How does a protein grip a surface where greasy aromatic rings, charged side chains and polar backbone groups all sit close together? That is the problem posed by this patch of strands and helices on a DUF2442 domain-containing protein from Burkholderiaceae, and the binder facing it is a nanobody. Nothing here is measured in a lab: structures and outcomes alike are computer predictions.

The target: MVITEEQVTAAEARMKKRVSQTPVARKAFFFQGNVVLVLSNGERFSFRPEQAQGLENARPDDLREIEISPLGDGLHFPALDADLSVPSLLRGVFGSKSWMRSHR

The starting nanobody: EVQLVESGGGLVQPGRSLTLSCAASGFGVEHYLMGWYRQAPGKQRELVAAIDVFGTKYADSVKGRFTISRDNAKNSIYLQMNSLRPEDTALYYCARLIIIDDEIQAAYWGQGTQVTVSS

A model of the two together, with the target as the first chain:
């Protein structure tokens, strides 16, 4: 099937609407050195633990269990007693402003 | 604002190589599934290659000839195209990808860069 320029534009508009909604985490897990979030809008978002405040010194065993808040906007890491905000992570905010300045 | 800017296209002879670049802004490429699509005249836009933190995936038609890579410091992805054939002639698009019902789809893409392979 040939995709016309008009069909591409329409698909792009639908896709932009879908991804512009504030996504929440549906699944969260640690795999191959990364925390991976599967988001409600179909995106996958991953980061290394050392990029995030509270996870800097995590060992793989500390990341085996990740709890997602009832609304899907928070992550809790029981072994580290650490919490991260999903909306903040998606904005590139991996810790407090002072922490991020010192960990650039 | 999410922006993707492709570059590196051109006219090349069959059997030669070309490297496409994609500079991203508004997000970090290291955190997302990224890829390249292409659209030849009269054909569907097709996924050529994809990359995330776990690895790469290629269309069968380019496997072994094309290599996708990522440079997180430059917030960019690349497509190294070797052993180019006339069939590779297309407009190439960089994209940020999502997965819907186990299918990869583009959430954002740029204006594209033209690759023409002919003698």
């Amino acid at each position: 099937m040939v995709i016309t320029e008009e069909q591409v534009t329409a698909a792009e508009a639908r896709m932009k609407k879908r991804v512009s909604q504030t996504p929440v985490a549906r699944k969260a897990f640690f795999f191959q050195g990364n925390v991976v979030l599967v988001l409600s809008n179909g995106e996958r978002f991953s980061f290394r633990p050392e990029q995030a405040q509270g996870l800097e010194n995590a060992r793989p065993d500390d990341l085996r269990e990740i709890e997602i808040s009832p609304l899907g906007d928070g992550l809790h890491f029981p072994a580290l007693d650490a919490d991260l905000s999903v909306p903040s992570l998606l904005r590139g905010v991996f810790g407090s402003k002072s922490w991020m300045r010192s960990h650039r | 604002e999410v922006q993707l800017v492709e570059s590196g296209g051109g006219l090349v002879q069959p059997g030669r190589s070309l490297t496409l670049s994609c500079a991203a802004s508004g997000f970090g490429v290291e955190h997302y599934l990224m890829g390249w699509y292409r659209q030849a005249p009269g054909k569907q836009r097709e996924l050529v290659a994809a990359i995330d933190v776990f690895g790469t995936k290629y269309a069968d038609s380019v496997k072994g000839r094309f290599t996708i890579s990522r440079d997180n410091a430059k917030n960019s992805i690349y497509l190294q195209m070797n052993s180019l054939r006339p069939e590779d002639t297309a407009l190439y698009y960089c994209a940020r990808l999502i997965i819907i019902d186990d299918e990869i789809q583009a959430a954002y893409w740029g204006q594209g860069t033209q690759v023409t392979v002919s003698s």

Residues are numbered sequentially along each chain, without an antibody scheme. Each step mutates the running best nanobody, and only improvements carry forward.

Should V53P be avoided? No, it boosts predicted binding, and it is kept. Valine at this CDR2 position rests against target N34, while proline only grazes N34 and S46 of the target. The contacts don't explain the gain, though proline's rigid backbone may steady the loop.

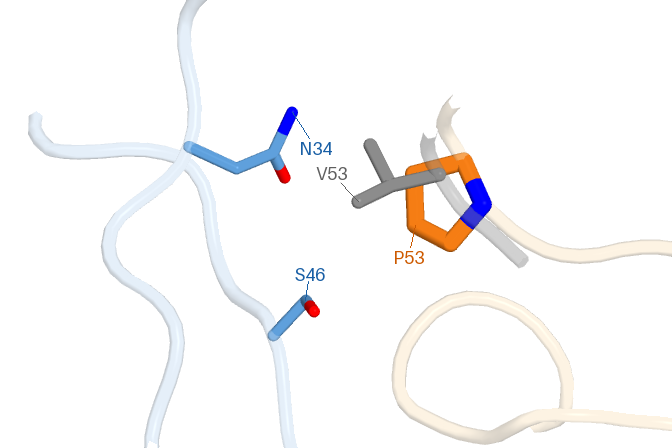
V53P beside target N34 and S46, with the old side chain gray, the new one orange and target residues blue. Only one of the repeated predictions is pictured each time, with dashes for its possible hydrogen bonds; a bond that most other predictions lack is treated as absent in the text.

Does I99Q reduce the binder's affinity? Yes, modelled affinity falls. In CDR3, I99 forms a backbone-to-backbone hydrogen bond with target G42 and leans on target R44. Glutamine keeps neither interaction and merely brushes that glycine, suggesting that the hydrophobic side chain helps hold the backbone in place.

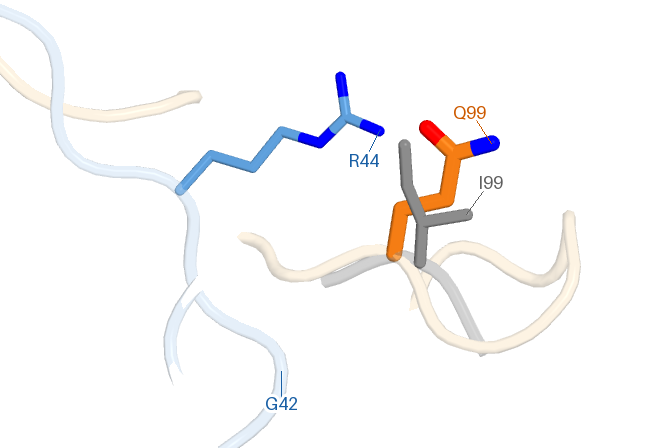
I99Q with target G42 and R44.

What verdict would you give I98H? Unfavorable: predicted binding goes down. Like isoleucine, histidine at this CDR3 position lies against target G42 and E43, and it adds a hydrogen bond to the backbone of target N41. However, binder H31 loses contact with target F47, so accommodating the ring may carry a cost elsewhere.

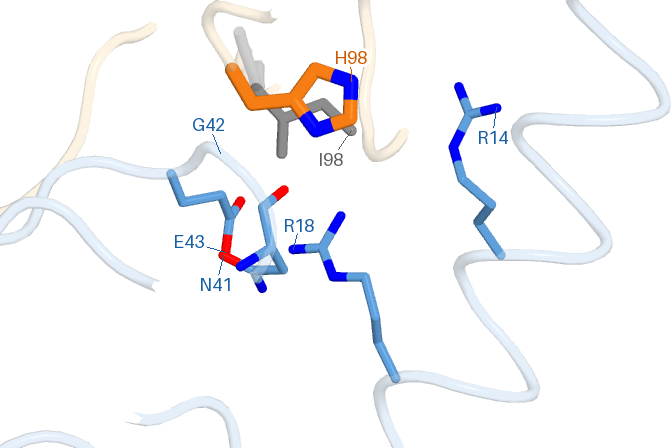
I98H among target R14, R18, N41, G42 and E43.

Can you tell whether L33F damages the interface? It does, and binding is expected to suffer. Leucine and phenylalanine at this CDR1 position both make only glancing contact with target R44, so the contacts leave the loss unexplained.

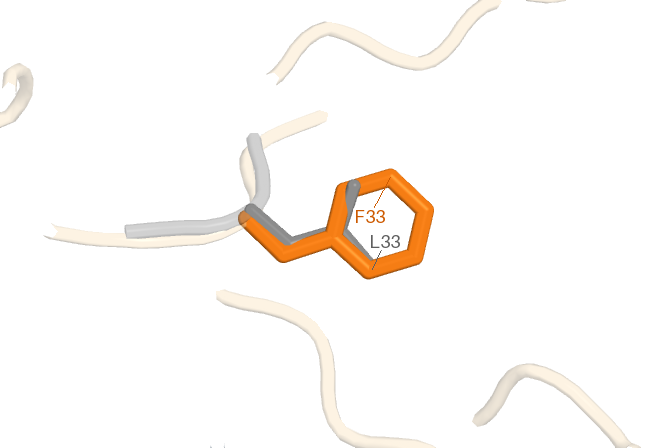
L33F, with no target residue close enough to be drawn.

Does the H31V/I100Q variant retain less affinity than the running best? Yes, far less in the prediction. In CDR1, H31 nestles against target F45, F47 and F94 and hydrogen-bonds to the backbone of target S46 through both its own backbone and its side chain. I100, in CDR3, only skims target N41 and G42. The variant cannot be placed reliably on the target. Losing histidine seems the likelier cause, but the two mutations are not tested separately.

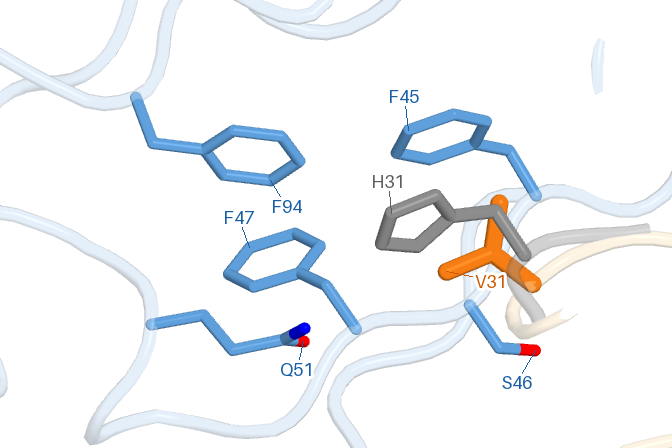
H31V laid onto the earlier design's pose, near target F45, S46, F47 and F94.

Should Y32P be avoided? Yes, computed binding drops sharply. This CDR1 tyrosine lies across target E43 and F45, and with proline no dependable bound arrangement emerges. Proline removes the aromatic surface and restricts the backbone, which could also disturb the hydrogen bonds of binder H31 next door.

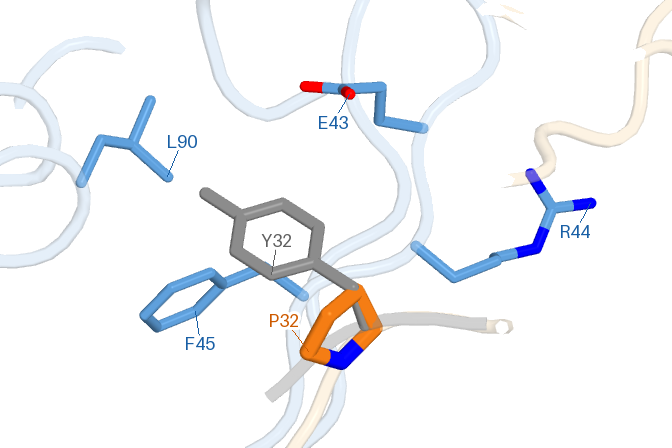
Y32P laid onto the earlier design's pose, near target E43, R44, F45 and L90.

Does L33G/I98F reduce affinity for the target? Yes, the predicted reduction is large. Glycine gives up leucine's faint contact with target R44, while phenylalanine meets target M15, V19 and E43 but no longer sits against target G42. A loosened CDR1, an awkward ring in CDR3 or both could be responsible.

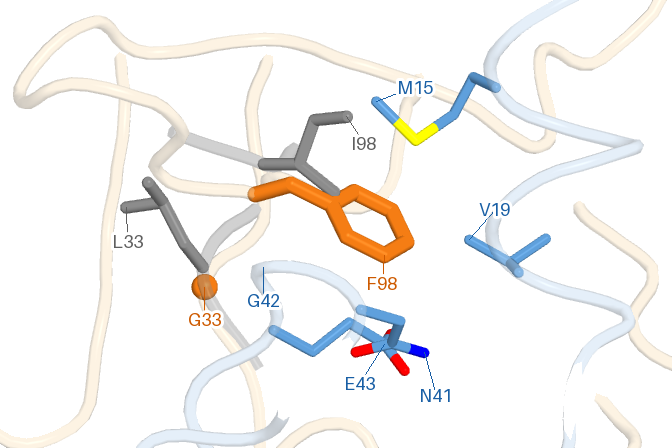
L33G/I98F with target M15, V19, N41, G42 and E43.

What verdict does A106L earn? Unfavorable, as modelled binding declines. This CDR3 alanine has no lasting contact with the target, whereas leucine reaches target I3 and makes a backbone hydrogen bond to target R14. The nanobody shifts, bringing its K57, Y108 and W109 against target M1, R18 and M15, respectively. The added contacts apparently come with a poorer overall fit.

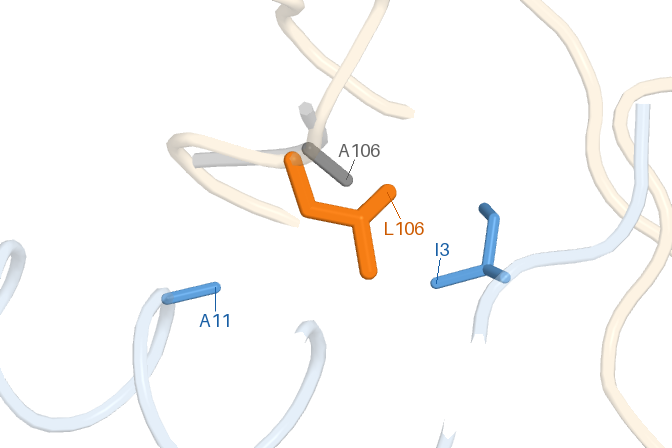
A106L beside target I3 and A11.

Would you say H31N/A106M damages the interface? Yes, binding is predicted to weaken. Asparagine preserves both hydrogen bonds to target S46 and the contact with target F45, but loses the target's F47 and F94. Methionine only brushes target A13, R14 and K16. The binder also moves: its L33 meets target I3, its Y37 and R45 meet target A13, and its E30 loses a salt bridge to target R48. Keeping the hydrogen bonds seems insufficient, although either mutation could be at fault.

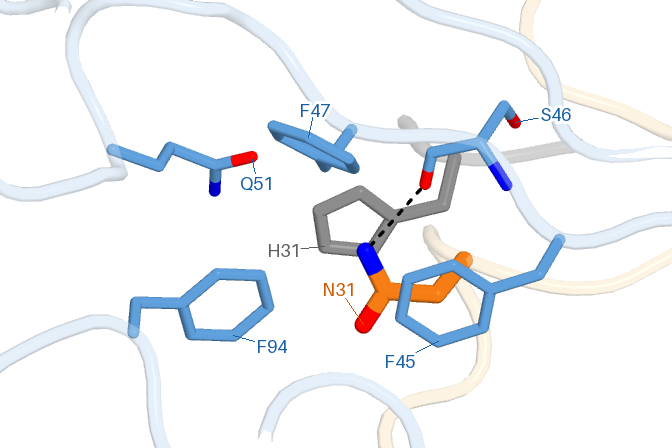
H31N with target F45, S46, F47, Q51 and F94.

Does the I98A variant retain less affinity than the running best? No, it is predicted to hold more, and I98A joins V53P. Alanine still fits against target G42 and E43, and binder A107 now reaches that same glutamate. Trimming the branched side chain may let CDR3 settle closer.

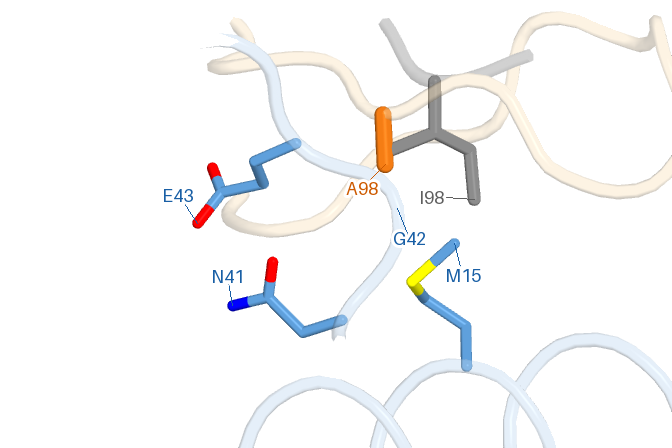
I98A near target M15, N41, G42 and E43.

Should Q105G be avoided? Yes, predicted binding drops. This CDR3 glutamine lightly touches A11 and M15 on a target helix, and glycine keeps only a faint contact with the methionine. With so little contact lost, extra loop flexibility is a plausible explanation.

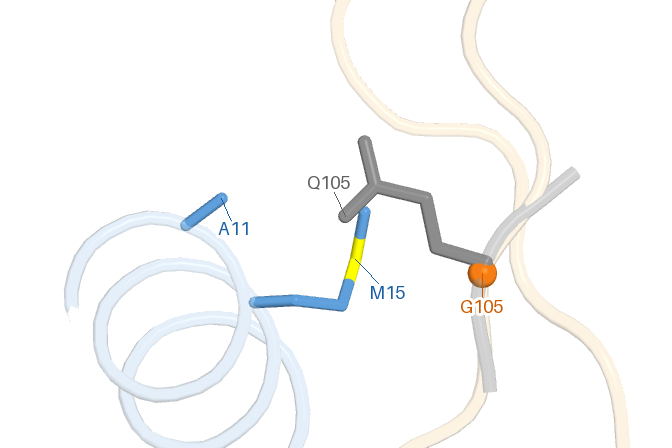
Q105G beside target A11 and M15.

Does A98F reduce the binder's affinity? Yes, by a wide margin in the model. Phenylalanine still contacts target G42 and E43, but the nanobody changes position, parting its A107 from target E43 and its Y108 from target V19. As with histidine, a rigid ring here appears to unsettle other parts of the interface.

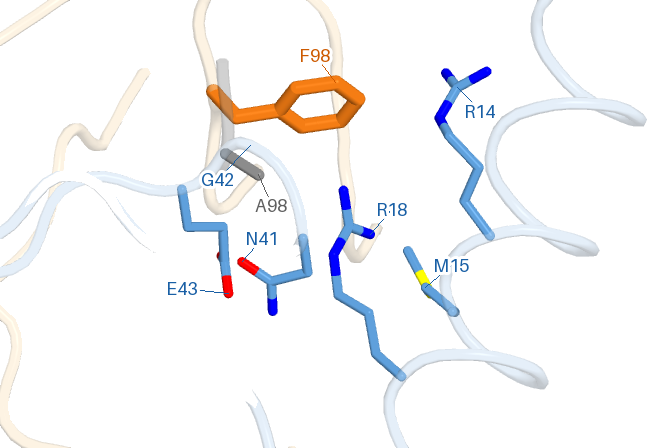
A98F among target R14, M15, R18, N41, G42 and E43.

How would you judge H31T/A106M? Very unfavorable: computed binding falls steeply. Threonine keeps the backbone pairing with target S46 and the contact with target F45, but loses histidine's side-chain hydrogen bond and its reach to target F47 and F94. Binder E30 also loses its hydrogen bond to target Q51. Position 106 just grazes target M15 before and after, which points toward position 31 without proving it.

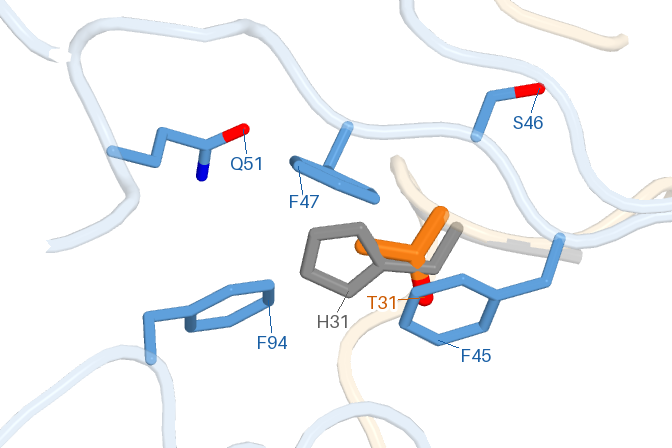
H31T with target F45, S46, F47, Q51 and F94.

Can you tell whether A98R/A107L damages the interface? It doesn't: binding is expected to benefit, and both mutations are kept. Arginine maintains contact with target G42 and E43 and adds target M15, while leucine, also in CDR3, takes over alanine's contact with target E43. No salt bridge appears for the arginine, so it may be serving as a long, flexible packing surface. This step cannot divide the credit between the two.

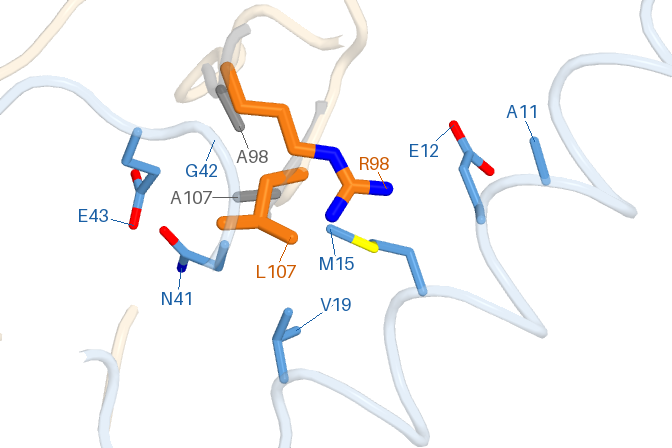
A98R/A107L near target M15, V19, G42 and E43.

Does the R98I variant retain less affinity than the running best? Yes, it is predicted to retain less. Restoring isoleucine preserves the contacts with target G42 and E43 but gives up target M15. With binder L107 held constant, arginine is thus preferred to isoleucine, perhaps because it can reach the helix.

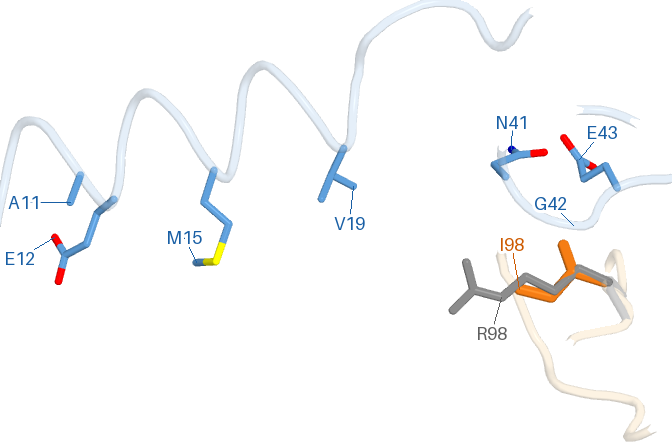
R98I near target M15, V19, G42 and E43.

Should P53M/L107G be avoided? Yes, modelled binding drops. Methionine sits more fully against target N34 than proline does, but glycine loses leucine's contact with target E43, and the binder shifts. Both mutations allow more backbone freedom, and either might account for the decline.

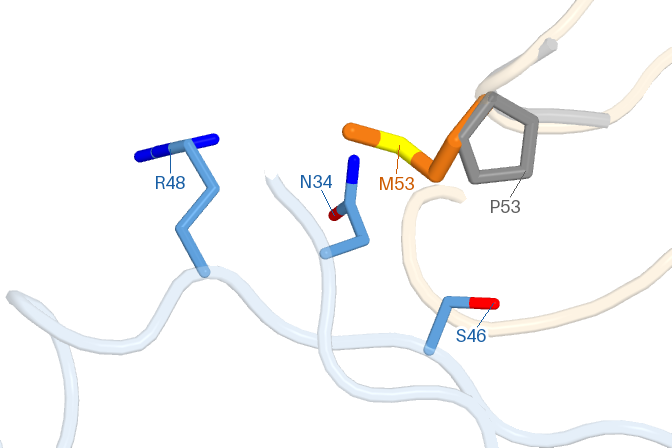
P53M with target N34, S46 and R48.

The overall best design carries V53P/I98R/A107L. It is predicted to bind far better than the start, with a confidently modelled interface.

Its sequence: EVQLVESGGGLVQPGRSLTLSCAASGFGVEHYLMGWYRQAPGKQRELVAAIDPFGTKYADSVKGRFTISRDNAKNSIYLQMNSLRPEDTALYYCARLRIIDDEIQALYWGQGTQVTVSS

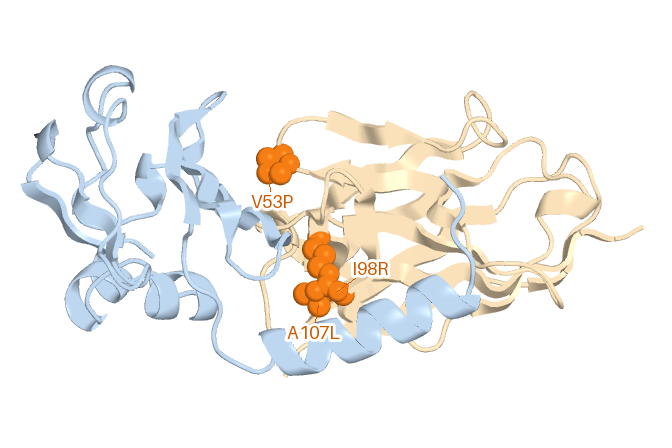
The whole final complex, with the target pale blue, the binder pale orange and the V53P/I98R/A107L side chains as orange spheres.

So what does this target want? The predictions favor a binder that pairs backbones in two places, H31 with target S46 and I99 with target G42. Histidine suits position 31, offering a side-chain hydrogen bond and a ring against target F45 and F94, while hydrophobic isoleucine is preferred to glutamine at 99. Aromatic Y32 covers target E43 and F45. Three binder residues that are never varied also contribute contacts: F54 lies against target F31, Q32, N34 and V36, E30 hydrogen-bonds to target Q51, and R96 forms a salt bridge with target E43.

Around that core, the predictions favor proline at binder position 53 and an unbranched start to the side chain at 98, with arginine alongside L107 faring best. They disfavor rings at 98, proline at 32, phenylalanine at 33, glycine at 105 and leucine at 106. Replacing H31, or placing glycine at 33 or 107, also looks risky, although that evidence comes only from paired mutations.